# Shaping a minibinder for an N-acetyltransferase domain-containing protein

The target, an N-acetyltransferase domain-containing protein from Pseudomonadota, or possibly one domain of it: MPTELQFVWSGLDGLAPRDLYAMLKLRVDTFVVEQNCPYPELDGKDQDALHLRVLEDGELAAYLRVLPPVDDGPAQIGRVIVAPSHRGRKVGEKIMHEAIAHCRAHFPDRDIALSAQSHLKAFYGAFGFAPVSEEYVEDGIPHIDMRLAA

The starting binder, 85 residues long: QKKYIPYSNFDFKKDFNFTEEQKEVLKEIYRDFKDLGNQAREKNGKKPLSDKEFDDFLNQQAAEQPKTPYDYLFLFAAGANAALQ

The site combines hydrophobic target residues such as L20, Y21, L24, V28, V33 and L42 with charged side chains and exposed backbone. Binder helix 2 runs along the target from R18 to N36, while helix 4 meets the leucines and the loop around target Y39. All structures and effects on binding here are computed rather than measured, so they may be mistaken.

Each step alters the reference, the best design so far, beginning with the starting binder.

## 1. K43Q+A77L

What does K43Q+A77L do to the interaction with the target? It is predicted to loosen it.

In the reference, binder K43 hydrogen-bonds to the backbone of target V33 and E34, and binder A77 rests against target L24 and L42. The variant cannot be placed reliably. Glutamine may fall short of the backbone, or leucine may crowd its neighbours. Neither change is kept.

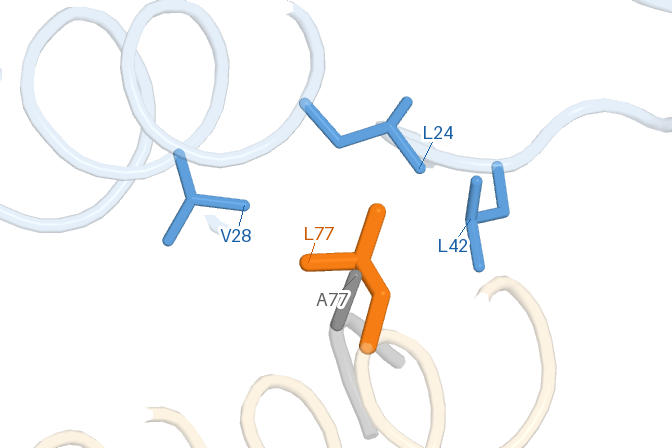
A77L beside target L24, V28 and L42, with the old side chain gray, the new one orange and target residues blue. Dashes in these pictures mark polar contacts in a single prediction; the text counts only contacts that most of the models share.

## 2. E28R+A40L

Is E28R+A40L deleterious to binding? Yes, the prediction is strongly unfavorable.

On helix 2, binder E28 forms a salt bridge with target R18, and binder A40 touches target V33. Arginine would bring like charges together, while leucine adds bulk at a close contact. Either could explain why no dependable complex emerges, and the reference stands.

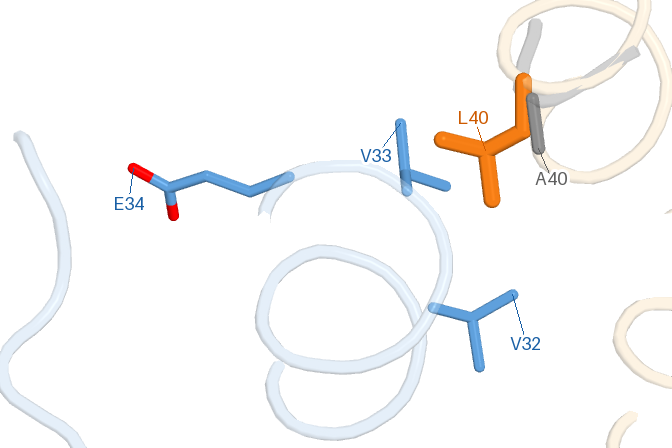
A40L near target V32, V33 and E34, with the variant laid onto the earlier design's pose.

## 3. L73W+L84W

Is binding diminished in the L73W+L84W variant? Yes, predicted binding is greatly diminished.

Both leucines belong to binder helix 4: L73 meets target P17, L20 and Y21, and L84 meets target V32 and N36. Tryptophan is also hydrophobic but may be too large for one or both places. The variant's placement is uncertain, and both leucines stay.

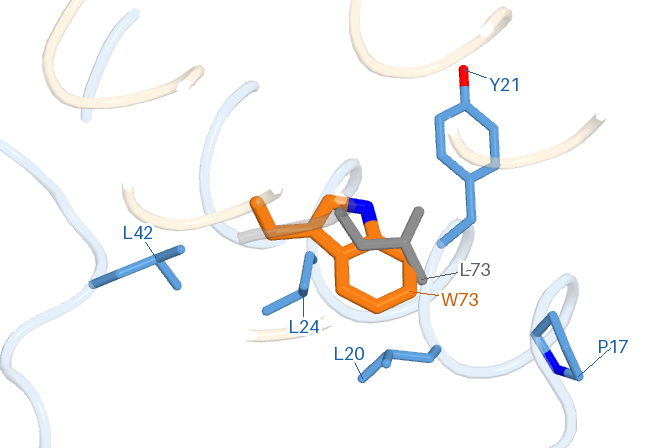
L73W among target P17, L20, Y21, L24 and L42.

## 4. Q39K+Y70K

Does Q39K+Y70K raise, lower or preserve binding? It raises predicted binding.

Binder Q39 only grazes target V33, whereas lysine lies against it. At binder position 70, lysine retains tyrosine's contact with target L20 and its hydrogen bond to the L15 backbone, and adds a bond to the L12 backbone. A flexible chain ending in an amine suits exposed carbonyls, though either change could account for the gain. Binder V25 loses contact with target R18, but the pair enters the reference.

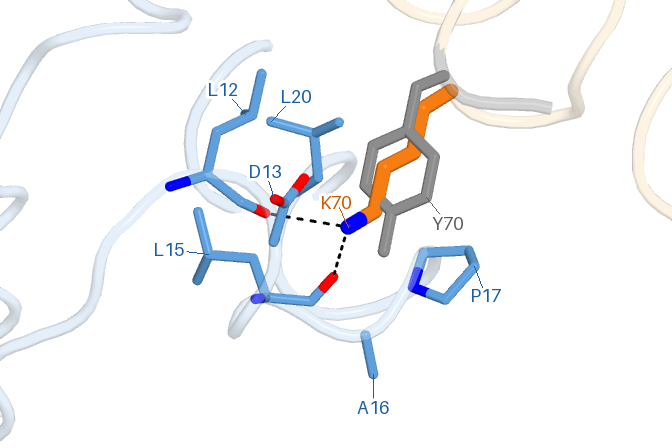
Y70K beside target L12, D13, L15 and L20.

## 5. D32E

Does D32E leave binding intact? No, it is expected to impair binding.

In the current reference, binder D32 lies against target Y21, hydrogen-bonds to it and forms a salt bridge with target K25. Glutamate retains only the hydrogen bond. The charge is the same, so the extra length probably spoils the fit. Despite a new contact between binder Q85 and target P38, the change is dropped.

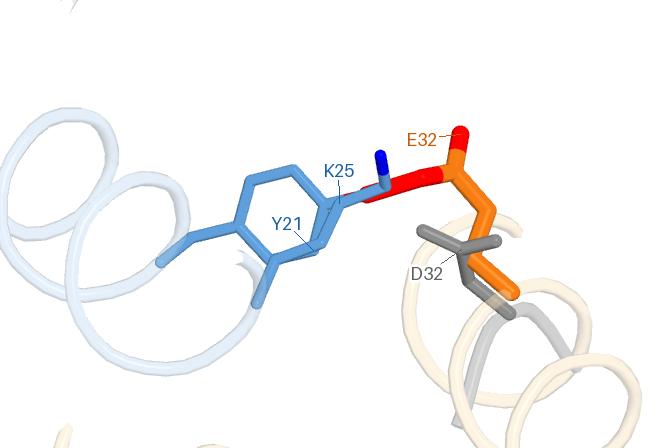
D32E with target Y21 and K25.

## 6. K43A

What does K43A do to the interaction? It loosens the modelled interaction.

Binder K43, late in helix 2, reaches the backbone of target V33 and E34. Alanine has neither the length nor the amine for those hydrogen bonds and makes no lasting target contact. This single change suggests that the bonds matter, and lysine stays.

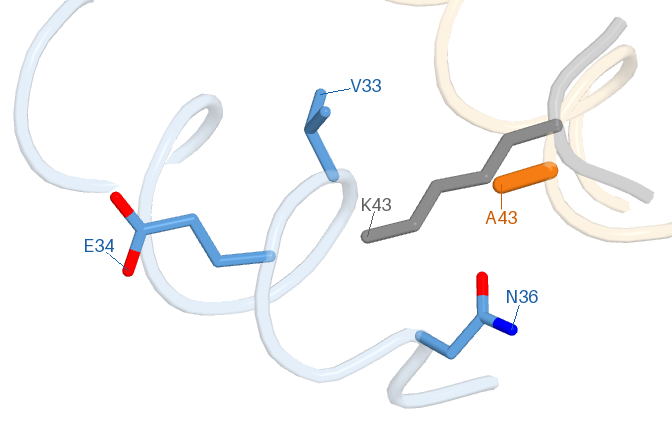
K43A near target V33, E34 and N36.

## 7. N44Q

Is N44Q deleterious to binding? Yes, it is computed to be deleterious.

Binder N44 hydrogen-bonds to target N36. Glutamine, the longer amide, keeps that bond and also leans against the same residue, so the contacts do not explain the loss. The reference keeps asparagine.

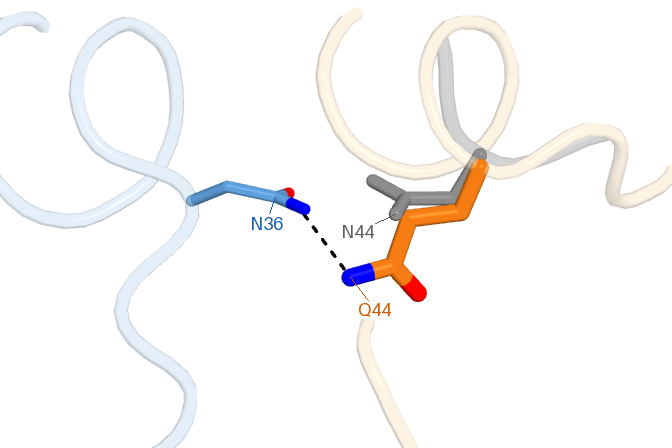
N44Q beside target N36.

## 8. K39I+A77Y

Is binding diminished with K39I+A77Y? Yes, sharply, according to the prediction.

Binder K39 contacts target V33, and binder A77 sits against target L24. The variant finds no trustworthy pose. Together with step 1, this suggests little room at position 77, although each enlargement comes with a second change that could share the blame. Both changes are discarded.

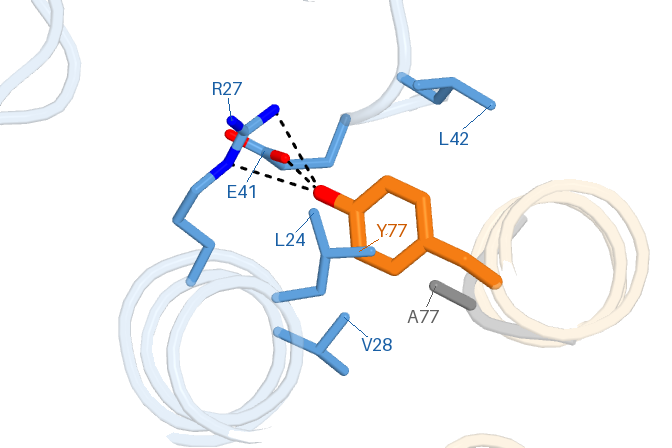
A77Y among target L24, R27, V28, E41 and L42.

## 9. G37A+F74Y

Does G37A+F74Y raise, lower or preserve binding? It lowers computed binding by a wide margin.

Binder G37 has no stable target contact, while binder F74 nestles among target L12, L20, L24, L42 and D46. Burying a hydroxyl in this largely nonpolar pocket may be costly, or the added methyl at position 37 may disturb the binder's own packing. Without a reliable pose the cause stays open, and the reference is unchanged.

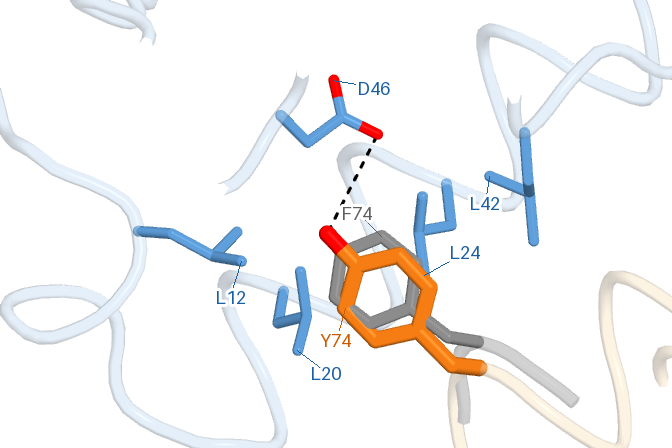
F74Y among target L12, L20, L24, L42 and D46.

## 10. A40S+F74A

Does A40S+F74A leave binding intact? No, it severely impairs predicted binding.

Alanine at binder position 74 removes the ring that occupies the target's leucine pocket. Serine at position 40 puts a polar group where alanine meets target V33. Both plausibly sacrifice hydrophobic contact, but the complex is too uncertain to confirm this. Neither is carried forward.

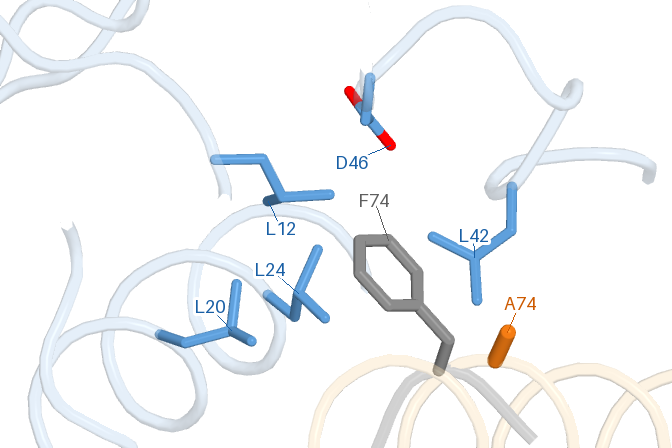
F74A with target L12, L20, L24, L42 and D46.

## 11. F33E+L73V

What does F33E+L73V do to the interaction? It is expected to loosen it greatly.

Binder F33 spans target Y21, L24, K25 and V28, and binder L73 covers target P17, L20 and Y21. Glutamate brings charge to a mostly greasy surface, while valine is shorter than leucine and less suited to a helix. Either may explain the lack of a credible pose, and both are rejected.

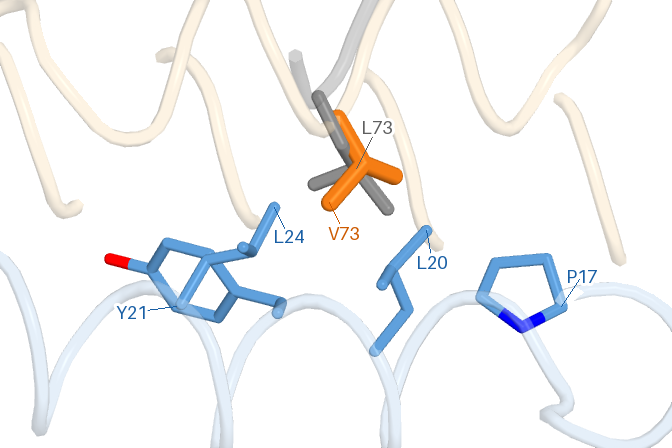
L73V near target P17, L20, Y21 and L24.

## 12. D32F

Is D32F deleterious to binding? Yes, the predicted loss is large.

Phenylalanine can supply neither binder D32's hydrogen bond to target Y21 nor its salt bridge with target K25, and the variant has no well-defined placement. Read alongside step 5, this suggests that the position needs both a short side chain and a negative charge. Aspartate remains.

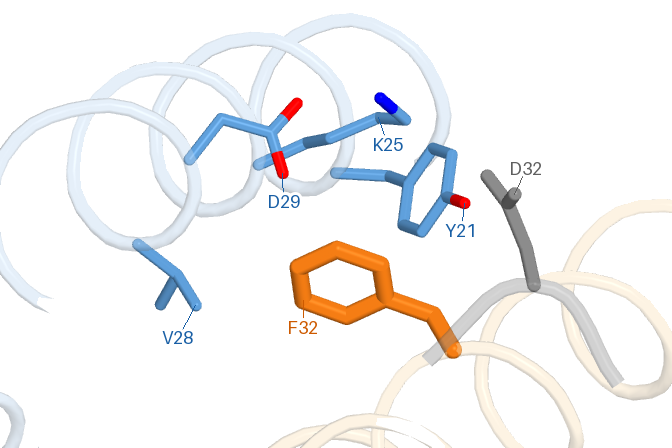
D32F beside target Y21, K25, V28 and D29.

## 13. Q22D

Is binding diminished in the Q22D variant? No, predicted binding is enhanced.

Binder position 22, early in helix 2, makes no persistent target contact with either side chain. Nearby, binder V25 regains its contact with target R18. Aspartate may steady the start of the helix or complement that arginine's charge from a distance, but the contacts establish neither idea. Q22D joins the reference.

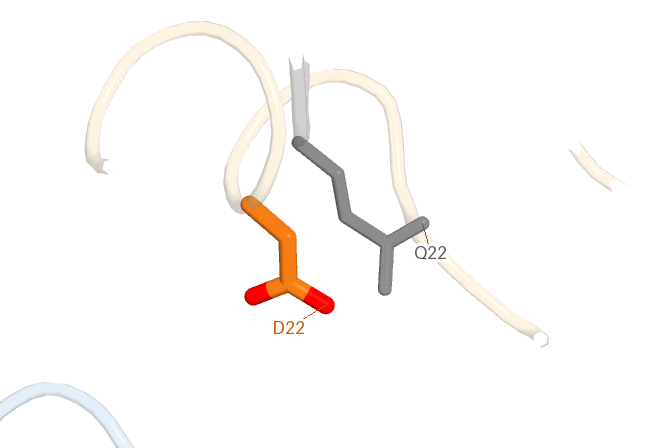
Q22D, with no target residue close enough to be drawn.

## 14. K70R+F74L

Does K70R+F74L raise, lower or preserve binding? It lowers modelled binding.

In this reference, binder K70 hydrogen-bonds to the backbone of target L12, D13 and L15. Arginine keeps only the D13 bond among these, though it adds a salt bridge there and lies against target L12, D13 and L20. Meanwhile, leucine at binder position 74 merely brushes the pocket that phenylalanine fills. Either loss could outweigh the new salt bridge, and the pair is set aside.

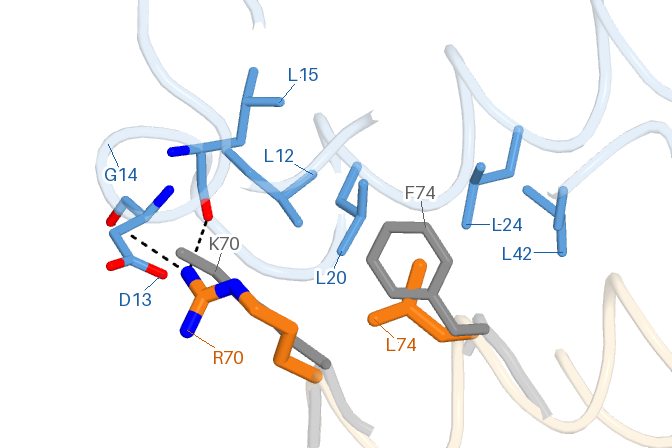
K70R+F74L with target L12, D13, L15, L20, L24 and L42.

## 15. K13L

Does K13L leave binding intact? Yes, predicted binding is essentially untouched.

Binder position 13 lies on helix 1, and neither lysine nor leucine holds a target contact, which probably explains the tolerance. Binder D32 gains some packing against target K25 without a clear benefit, so the reference keeps its lysine.

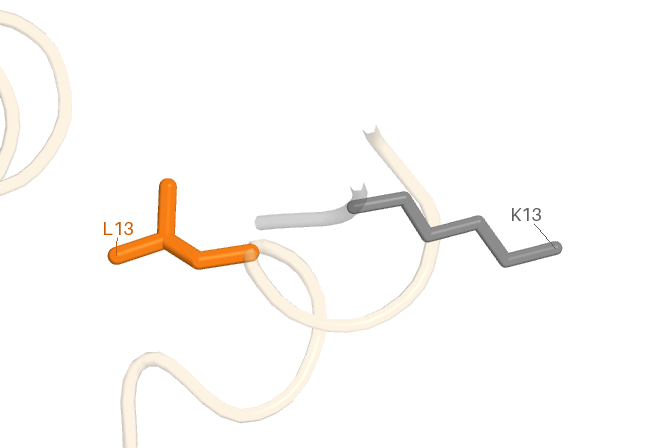
K13L, with the old binder laid onto the new pose and no target residue near enough to draw.

## 16. A78L

What does A78L do to the interaction? The computed interaction loosens.

Binder A78, on helix 4, only skims target L42, and leucine makes fuller contact with it. That alone does not explain the result, though fitting the larger side chain might strain its surroundings. Alanine is retained.

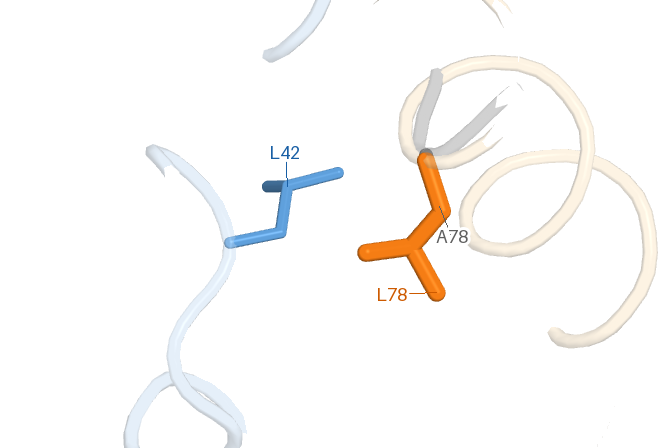
A78L beside target L42.

## 17. F74V

Is F74V deleterious to binding? Yes, it is predicted to weaken binding.

Binder F74 reaches target L12, L20, L24, L42 and D46, whereas valine makes only glancing contact with L24 and L42. A salt bridge between binder K39 and target D29 also disappears. With no accompanying change, this is the clearest sign that the pocket needs more than a small hydrophobic side chain. Phenylalanine stays.

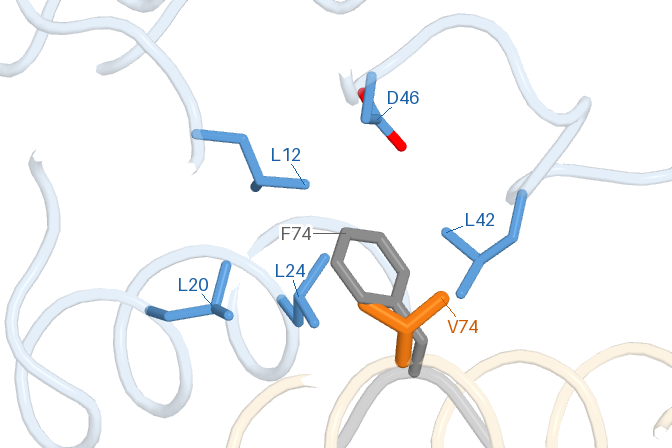
F74V among target L12, L20, L24, L42 and D46.

## 18. I29A

Is binding diminished in the I29A variant? No, predicted binding is greatly enhanced.

Alanine at binder position 29 touches target Y21, as isoleucine does. Binder V25 and E28 now also close against that tyrosine, and binder D32 gains packing against target K25, although the salt bridge from binder K39 to target D29 is lost. The smaller, helix-friendly alanine probably lets helix 2 settle around the ring. This variant becomes the reference.

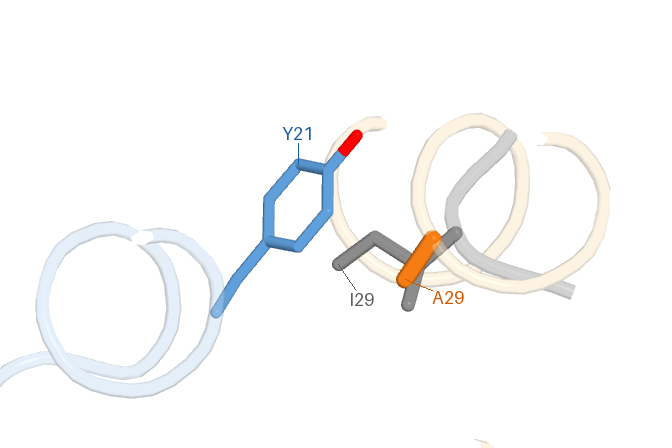
I29A beside target Y21.

## What the target wants from a binder

The best design overall carries Q22D+I29A+Q39K+Y70K and is predicted to bind far better than the start, with a confidently modelled interface.

Its sequence: QKKYIPYSNFDFKKDFNFTEEDKEVLKEAYRDFKDLGNKAREKNGKKPLSDKEFDDFLNQQAAEQPKTPKDYLFLFAAGANAALQ

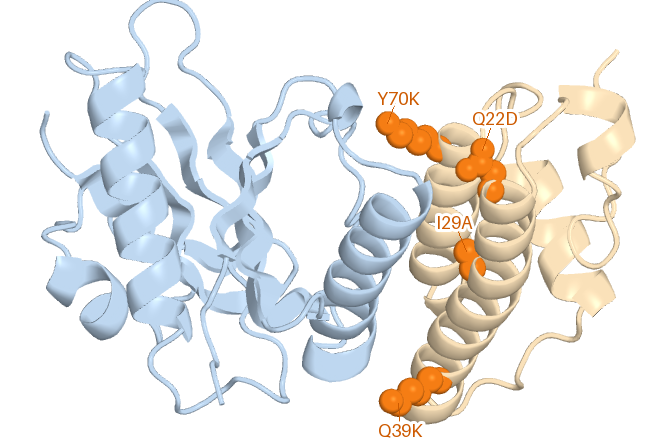
The whole final complex, with the target pale blue, the binder pale orange and side chains that differ from the start as orange spheres.

The predictions favor a closely fitted hydrophobic centre. On binder helix 4, phenylalanine at 74 fills the target's leucine pocket, with small alanines at 77 and 78 nearby. Binder F33, A40, L73 and L84 extend the nonpolar surface, although the evidence for them, as for A77, comes from paired changes. Binder L36 and N81 also make contacts but go untested.

Around target Y21, the predictions prefer alanine at binder position 29 and aspartate at 32, while binder E21 and E28 pair with target R18. Aspartate at binder position 22 appears to help indirectly. Toward the edges, they favor binder lysines at 43 and 70 that reach the target's backbone, lysine at 39 against target V33, and asparagine at 44 facing target N36. The benefit of K39 and K70 is seen only jointly.

The changes to avoid, by these predictions, are shrinking binder F74, removing the reach of K43, lengthening D32 or N44, and adding bulk or polarity where nonpolar surfaces already fit closely.